Researcher: The target is a response regulator, or possibly one domain of it: MAQEREGTILFVDDEREVADAYALRLRSRYGDVRTAYGGEEALVEMDDTVDVVLLDRRMPYSGDNVLRDLRDYGYDCRIIMVTAVDPGFGIVDMPFDDYLCKPIDKEDLFAAIDQQLEAASYDDPLTAFFSLTAKLAVLEAEHTAEQLAESTEYLRMQRRSEKLREELAVSEENFTEMRETFTAINRAG

The starting binder is a nanobody, numbered sequentially along its chain: QVQLQESGGGLEQAGDSLRLSCAASGLFVSFKRSGWFRQAPGKEREFVAYIYKSSGNTYYTNSVKGRFTISRDNAKNTVYLQMNSLKPEDTAVYYCARAKYNGPSTSESYFHYWGQGTQVTVSS

Structure prediction before any mutation:
Amino acid sequence: MAQEREGTILFVDDEREVADAYALRLRSRYGDVRTAYGGEEALVEMDDTVDVVLLDRRMPYSGDNVLRDLRDYGYDCRIIMVTAVDPGFGIVDMPFDDYLCKPIDKEDLFAAIDQQLEAASYDDPLTAFFSLTAKLAVLEAEHTAEQLAESTEYLRMQRRSEKLREELAVSEENFTEMRETFTAINRAG
Amino acid sequence: QVQLQESGGGLEQAGDSLRLSCAASGLFVSFKRSGWFRQAPGKEREFVAYIYKSSGNTYYTNSVKGRFTISRDNAKNTVYLQMNSLKPEDTAVYYCARAKYNGPSTSESYFHYWGQGTQVTVSS
């Protein structure tokens, strides 16, 4: 028997059939799953009650715009990009909490959401570390070592991630386990 | 673990005002909503109000709307309940509580941390 998890999920994708299929899958695990069928609808449906937003990038009102608007509003929610769009180095400056490339299997999707729900209890350094880790992971999956070594943005993120990891390893007793669970998620589609 | 402690309860006359405080101590645990519940003698504990930590947006049960105001001071990790125009029906033990998630439910099961309670008595 599946355990129903607390937390409110908003899934955003302009392809209705895709959004409905993911929502059905999510409802097997989460008690409050809502859908929006585009970026503008997502902004209308968004409010303080949402814990996690799963957000496609390629939409008429783009997911990148929605992400920026949600952060500008100051919502205290976690935002996971779930998209077929290959990540370029421009994702460095995007204020998402995780990035998952479609197609993503059910277990990785659940693990990513569960980790973000748990992260809602975490302090700012943990949140920053996991956001950087997600960005590094997807860039490393989509680029060669030579391309990565040439990117100032990637190298800066890598350095900052290493500094945070060292600090968190001292200050957070369960950090190693949290990091291992987070990095086990297959983010490359 | 978080420990919540209410204060400010007491005996008041109908029509008077009273301000409750709820201070948090202990381990640093993030939360999304703070709320107040109350339990009158012989009755089940009922929801009174909650406030979102980040936005400050509030929600009230109908019987207190317009009379009670919930507020928070994030720097002091403290939540308040200002109770104006008190009625004998407001007599209860008042509990503060915190929820880990943003979901709007006012069910006790959605609030994960609880204080010990403070008595408020309103005489006619």

Modeller: All structures and outcomes here are computed predictions, not assay measurements.

Researcher: Does changing the binder's S to R at position 54 and Y to L at position 110 leave affinity intact?

Modeller: No, predicted affinity drops sharply, and no reliable pose emerges. In CDR2, S54 rested against target D76, while CDR3's Y110 only grazed target E6. Arginine could complement the aspartate but may be too bulky there, though either substitution could be responsible.

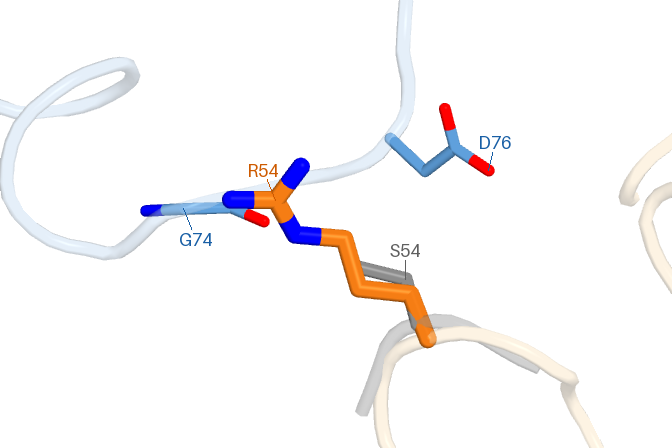
S to R at binder position 54 near target G74 and D76, with the old side chain gray, the new one orange and target residues blue. Throughout, dashed lines are the polar contacts of just the one model drawn; only those that persist from model to model count as bonds in the text.

Researcher: What is the net effect of N to R at position 102 and P to H at position 104?

Modeller: A large predicted loss, with no dependable pose. In CDR3, N102 nestled against target D48, T49 and D51, hydrogen bonding to D51 and the backbone of V50 and D76. P104 leaned on target T49. A long arginine probably cannot reproduce the compact amide's bonds, although histidine may also contribute.

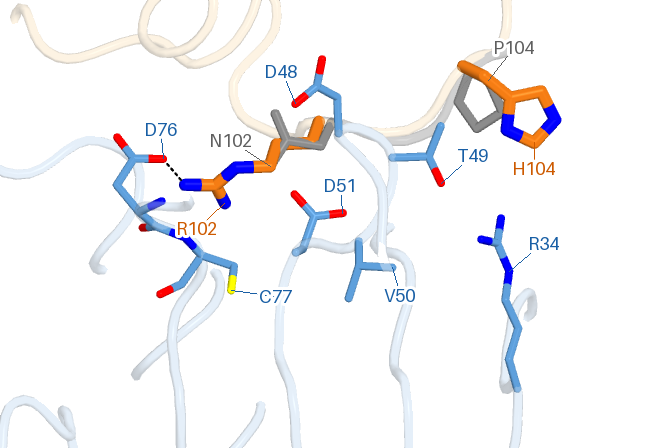
N to R at position 102 and P to H at position 104, with target D48 through D51 and D76.

Researcher: After Y to Q at position 52 and S to G at position 55, does binding go down?

Modeller: Yes, predicted binding falls steeply, and the placement is uncertain. Both CDR2 residues held target D48, Y52 by packing and S55 by a hydrogen bond. Removing the ring and the serine hydroxyl together plausibly loosens that grip.

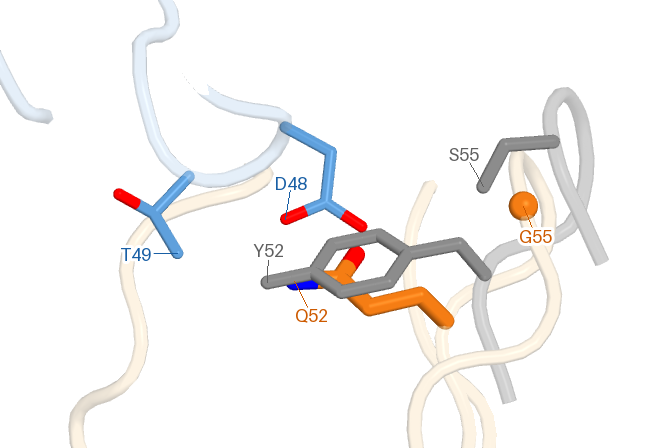
Y to Q at position 52 and S to G at position 55, beside target D48 and T49.

Researcher: What do S to N at position 30 and Y to R at position 110 do to affinity?

Modeller: They raise it in the prediction, making this design the incumbent. R110 lies against target E6 and forms a salt bridge, where tyrosine hardly reached. In CDR1, S30 hydrogen bonded to the backbone of target A120 and S121, whereas N30 only brushes them in this model. The charge pair is the likelier explanation, but the substitutions are not separated.

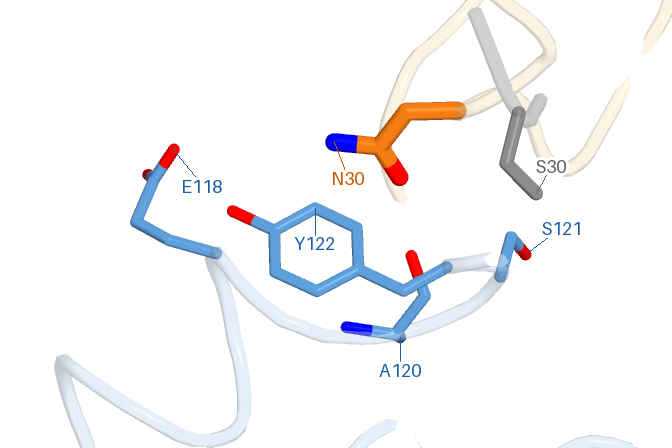
S to N at position 30, near target A120 and S121.

Researcher: Does affinity survive S to D at position 54 and N to D at position 57?

Modeller: No, the prediction is far worse than the incumbent's, with no trustworthy pose. S54 sat against target D76, and N57 hydrogen bonded to target D48. Both new carboxylates would face acids, so repulsion is a reasonable inference.

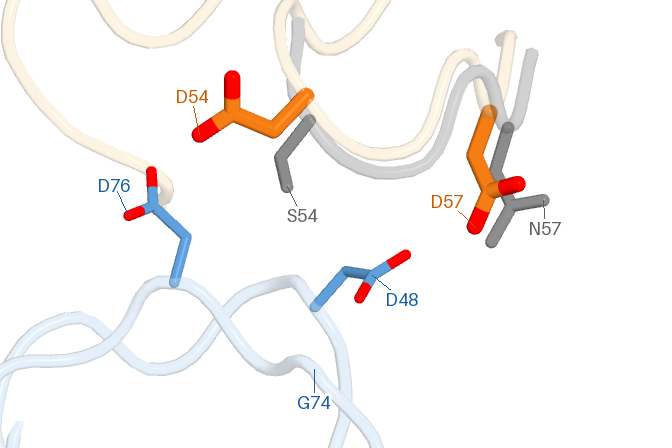
S to D at position 54 and N to D at position 57, with target D48, G74 and D76.

Researcher: What is the net result of Y to L at position 101 and P to S at position 104?

Modeller: A predicted gain, and both carry forward. L101 packs against target E6, D51 and L117, as tyrosine did. S104 largely lets go of target T49, but binder G103 gains a backbone hydrogen bond to it. Binder K100 also meets target S121, while N102 loses some packing. A smaller hydrophobe and the removal of proline's constraint may let CDR3 settle better.

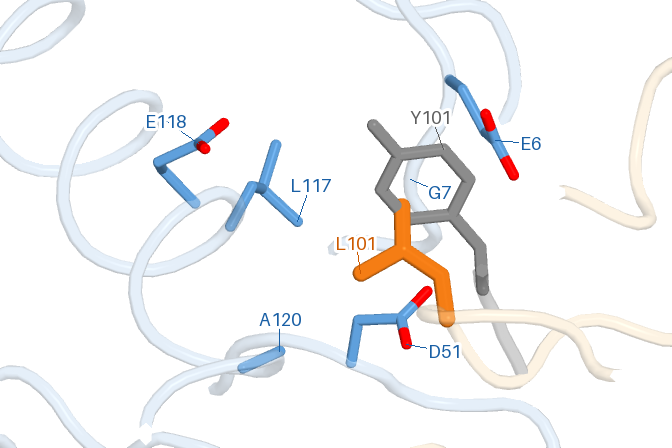
Y to L at position 101, among target E6, D51 and L117.

Researcher: Does binding fall with L to T at position 101 and S to D at position 104?

Modeller: Yes, predicted binding falls. T101 loses leucine's contact with target L117 and only skims E6, G7 and D51. D104 packs against target T49 more than serine did, but brings negative charge toward an acidic loop. Threonine may be too short and polar to fill leucine's place.

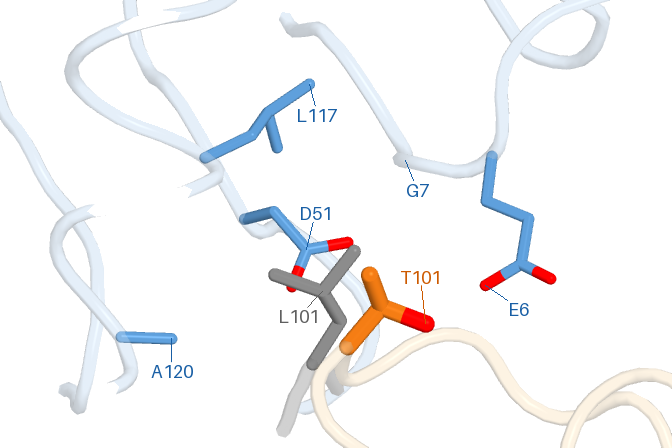
L to T at position 101, near target E6, G7, D51 and L117.

Researcher: How do Y to R at position 52 and R to E at position 110 affect affinity?

Modeller: They lower predicted affinity. R52 keeps tyrosine's packing on target D48 and adds a salt bridge and a bond to its backbone. But E110 puts a negative charge beside target E6, where arginine had packed. Binder K100 gains a salt bridge to target E118, while S54 and N102 lose contacts. Repulsion at E6 may outweigh the gains, leaving arginine's own merit at 52 unresolved.

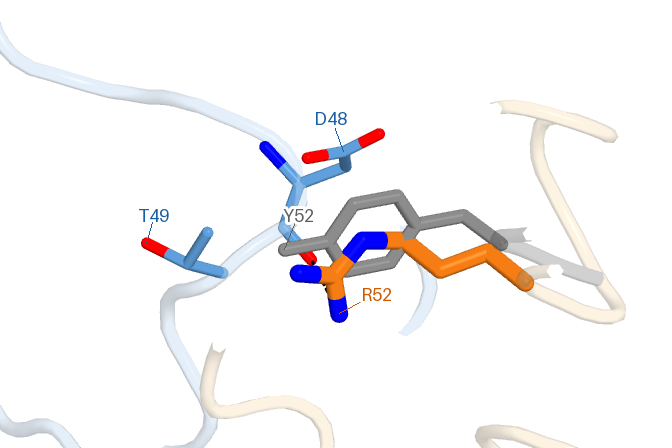
Y to R at position 52, beside target D48 and T49.

Researcher: Is affinity preserved with N to L at position 30 and L to R at position 101?

Modeller: No, it is predicted to plunge, and no convincing pose remains. In the incumbent, N30 packs against target S121 and bonds to it backbone to backbone, while L101 reaches target L117. Trading polar for nonpolar at 30, and the reverse at 101, may suit neither site.

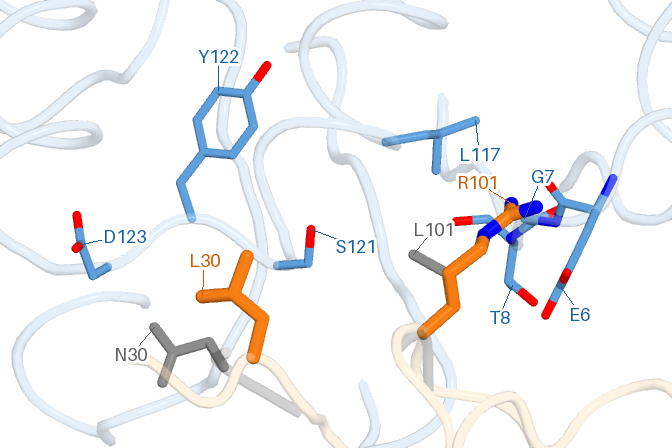
L to R at position 101 and N to L at position 30, overlaid on the earlier design's pose near target E6, L117 and S121.

Researcher: On balance, what follows from S to K at position 55 and G to P at position 103?

Modeller: A large loss in predicted binding, without a settled pose. S55 hydrogen bonded to target D48, and G103's backbone to that of target T49. Proline restricts the loop and has no amide hydrogen to donate, while lysine may be too long to replace serine's bond.

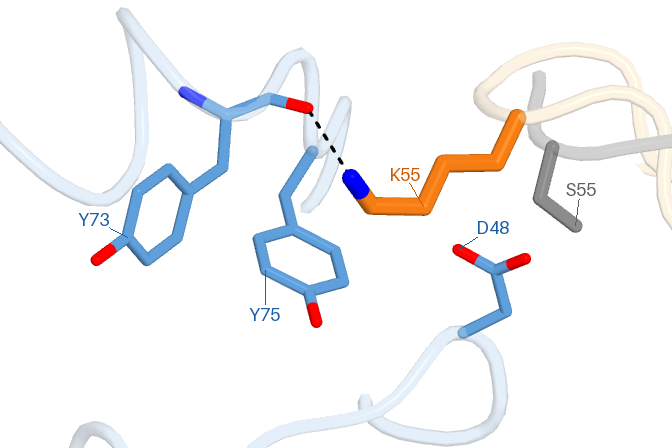
S to K at position 55, near target D48, Y73 and Y75.

Researcher: With V to L at position 29 and T to A at position 58, does binding weaken?

Modeller: No, predicted binding strengthens, and this design becomes the incumbent. L29 grazes target S121, as valine did, and now D123 too. Neither residue at 58 makes lasting target contact. However, binder F28 now packs against target S121, Y122 and L126, while K100 leaves S121. The benefit may be indirect, through a repositioned CDR1.

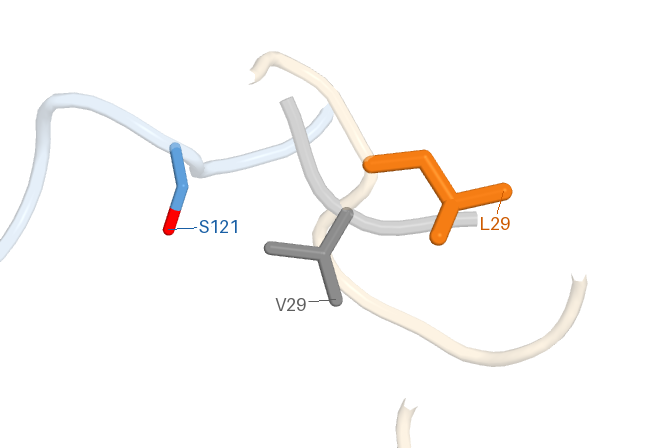
V to L at position 29, beside target S121.

Researcher: What do N to S at position 30 and G to A at position 103 do to binding?

Modeller: They reduce predicted binding. N30 by now hydrogen bonds to the backbone of target A120 and S121, whereas S30 merely packs on S121. A103 keeps glycine's bond to target T49 and adds contacts with G7 and D51. CDR2 gains some packing, but F28 loses its patch. Serine made those bonds in the starting design, so a shifted CDR1 seems likelier than unsuitable chemistry.

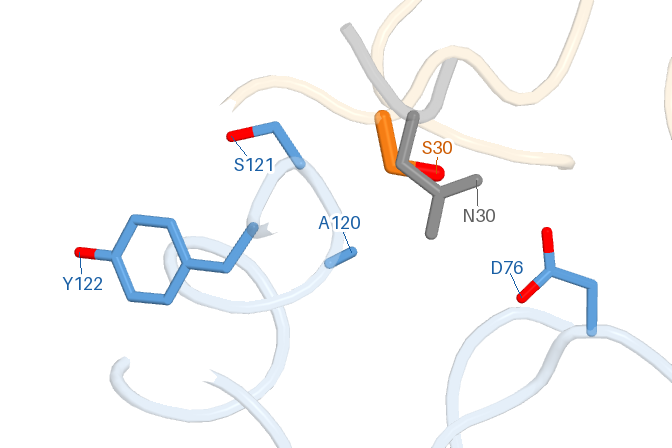
N to S at position 30, near target A120, S121 and Y122.

Researcher: Does affinity hold with L to F at position 101 and S to T at position 104?

Modeller: No, predicted affinity drops heavily. F101 meets the same target residues as leucine, and T104 packs more closely on target T49, so local contacts do not explain it. Binder F28 again loses target S121, Y122 and L126, perhaps because added bulk in CDR3 shifts the binder.

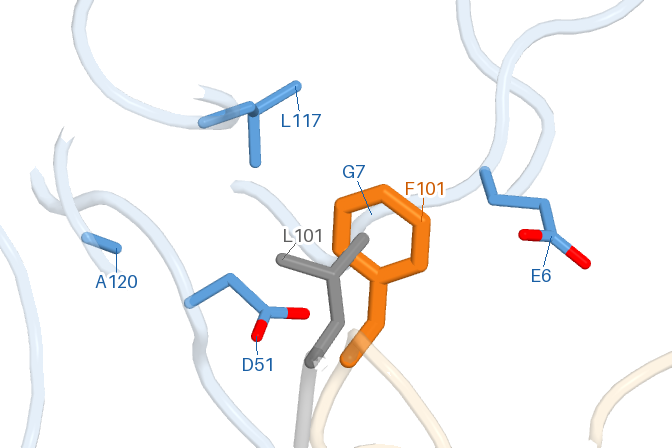
L to F at position 101, among target E6, D51 and L117.

Researcher: What is the net effect of S to N at position 55 and N to E at position 102?

Modeller: A severe predicted loss, with no credible pose. S55 bonded to target D48, and N102 to target D51 and the backbone of V50 and D76. Glutamate would be longer, negatively charged amid aspartates, and unable to donate asparagine's side-chain bonds. The larger residue at 55 may add to the cost.

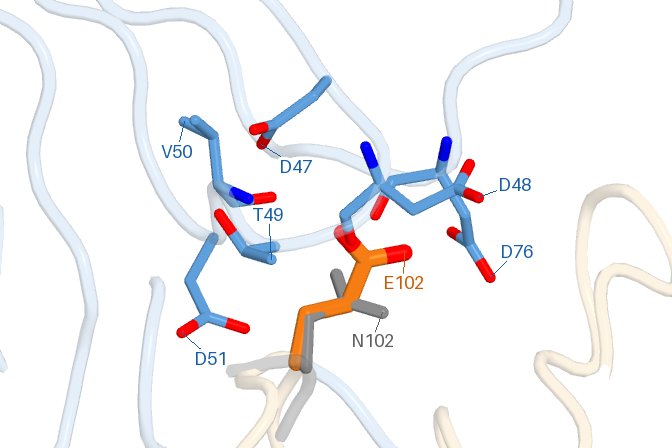
N to E at position 102, overlaid on the earlier design's pose among target D48, D51 and D76.

Researcher: After F to I at position 28 and K to R at position 53, does binding decline?

Modeller: No, predicted binding stays about level, and the incumbent stands. I28 gives up phenylalanine's patch and just grazes target D123. R53, like lysine, scarcely reaches target D76. Binder K100 regains target S121, while N30, N102 and H112 each lose some contact. The contacts do not explain the tie, which cautions against treating F28 as essential.

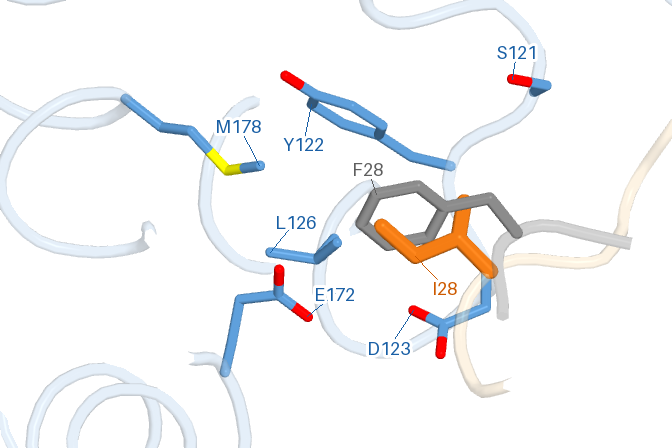
F to I at position 28, near target S121, Y122, D123 and L126.

Researcher: Which design is best overall?

Modeller: The incumbent, carrying L29, N30, A58, L101, S104 and R110. It has a confidently modelled interface and far better predicted binding than the start: QVQLQESGGGLEQAGDSLRLSCAASGLFLNFKRSGWFRQAPGKEREFVAYIYKSSGNAYYTNSVKGRFTISRDNAKNTVYLQMNSLKPEDTAVYYCARAKLNGSSTSESRFHYWGQGTQVTVSS

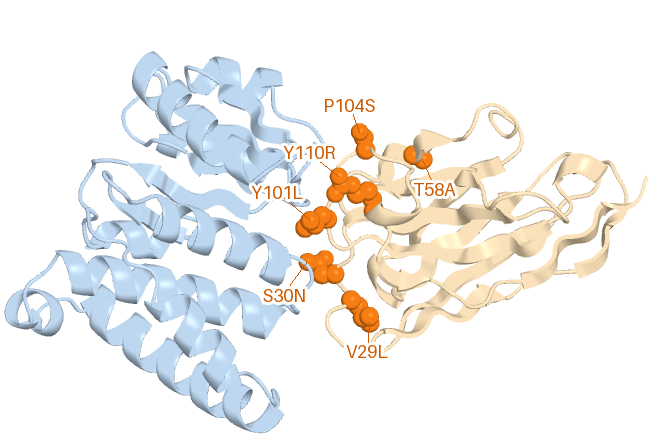
The final complex, with the target pale blue, the binder pale orange and side chains that differ from the start as orange spheres.

Researcher: What does this target want from a binder?

Modeller: The predictions favor well-fitted polar groups against its acidic loops, though paired substitutions make each preference an inference. In CDR3, that means a compact amide at 102 bonding around target V50, D51 and D76, glycine at 103 against target T49, and a medium aliphatic residue at 101 reaching target L117. In CDR2, Y52 and the small hydrogen-bond donors S55 and N57 hold target D48, with a small S54 beside D76.

Positive charge suits particular places: binder K32 pairs with target D76, and R110 with target E6, which H112 also hydrogen bonds. In CDR1, a small polar residue at 30 meets the backbone of target A120 and S121, with F28 adding possibly dispensable packing.

The predictions disfavor acids facing the target's acids, proline at 103, and aromatic or polar replacements for L101. They also discourage adding positive charge indiscriminately, since designs with long basic side chains at 54, 55, 101 or 102 all fare much worse.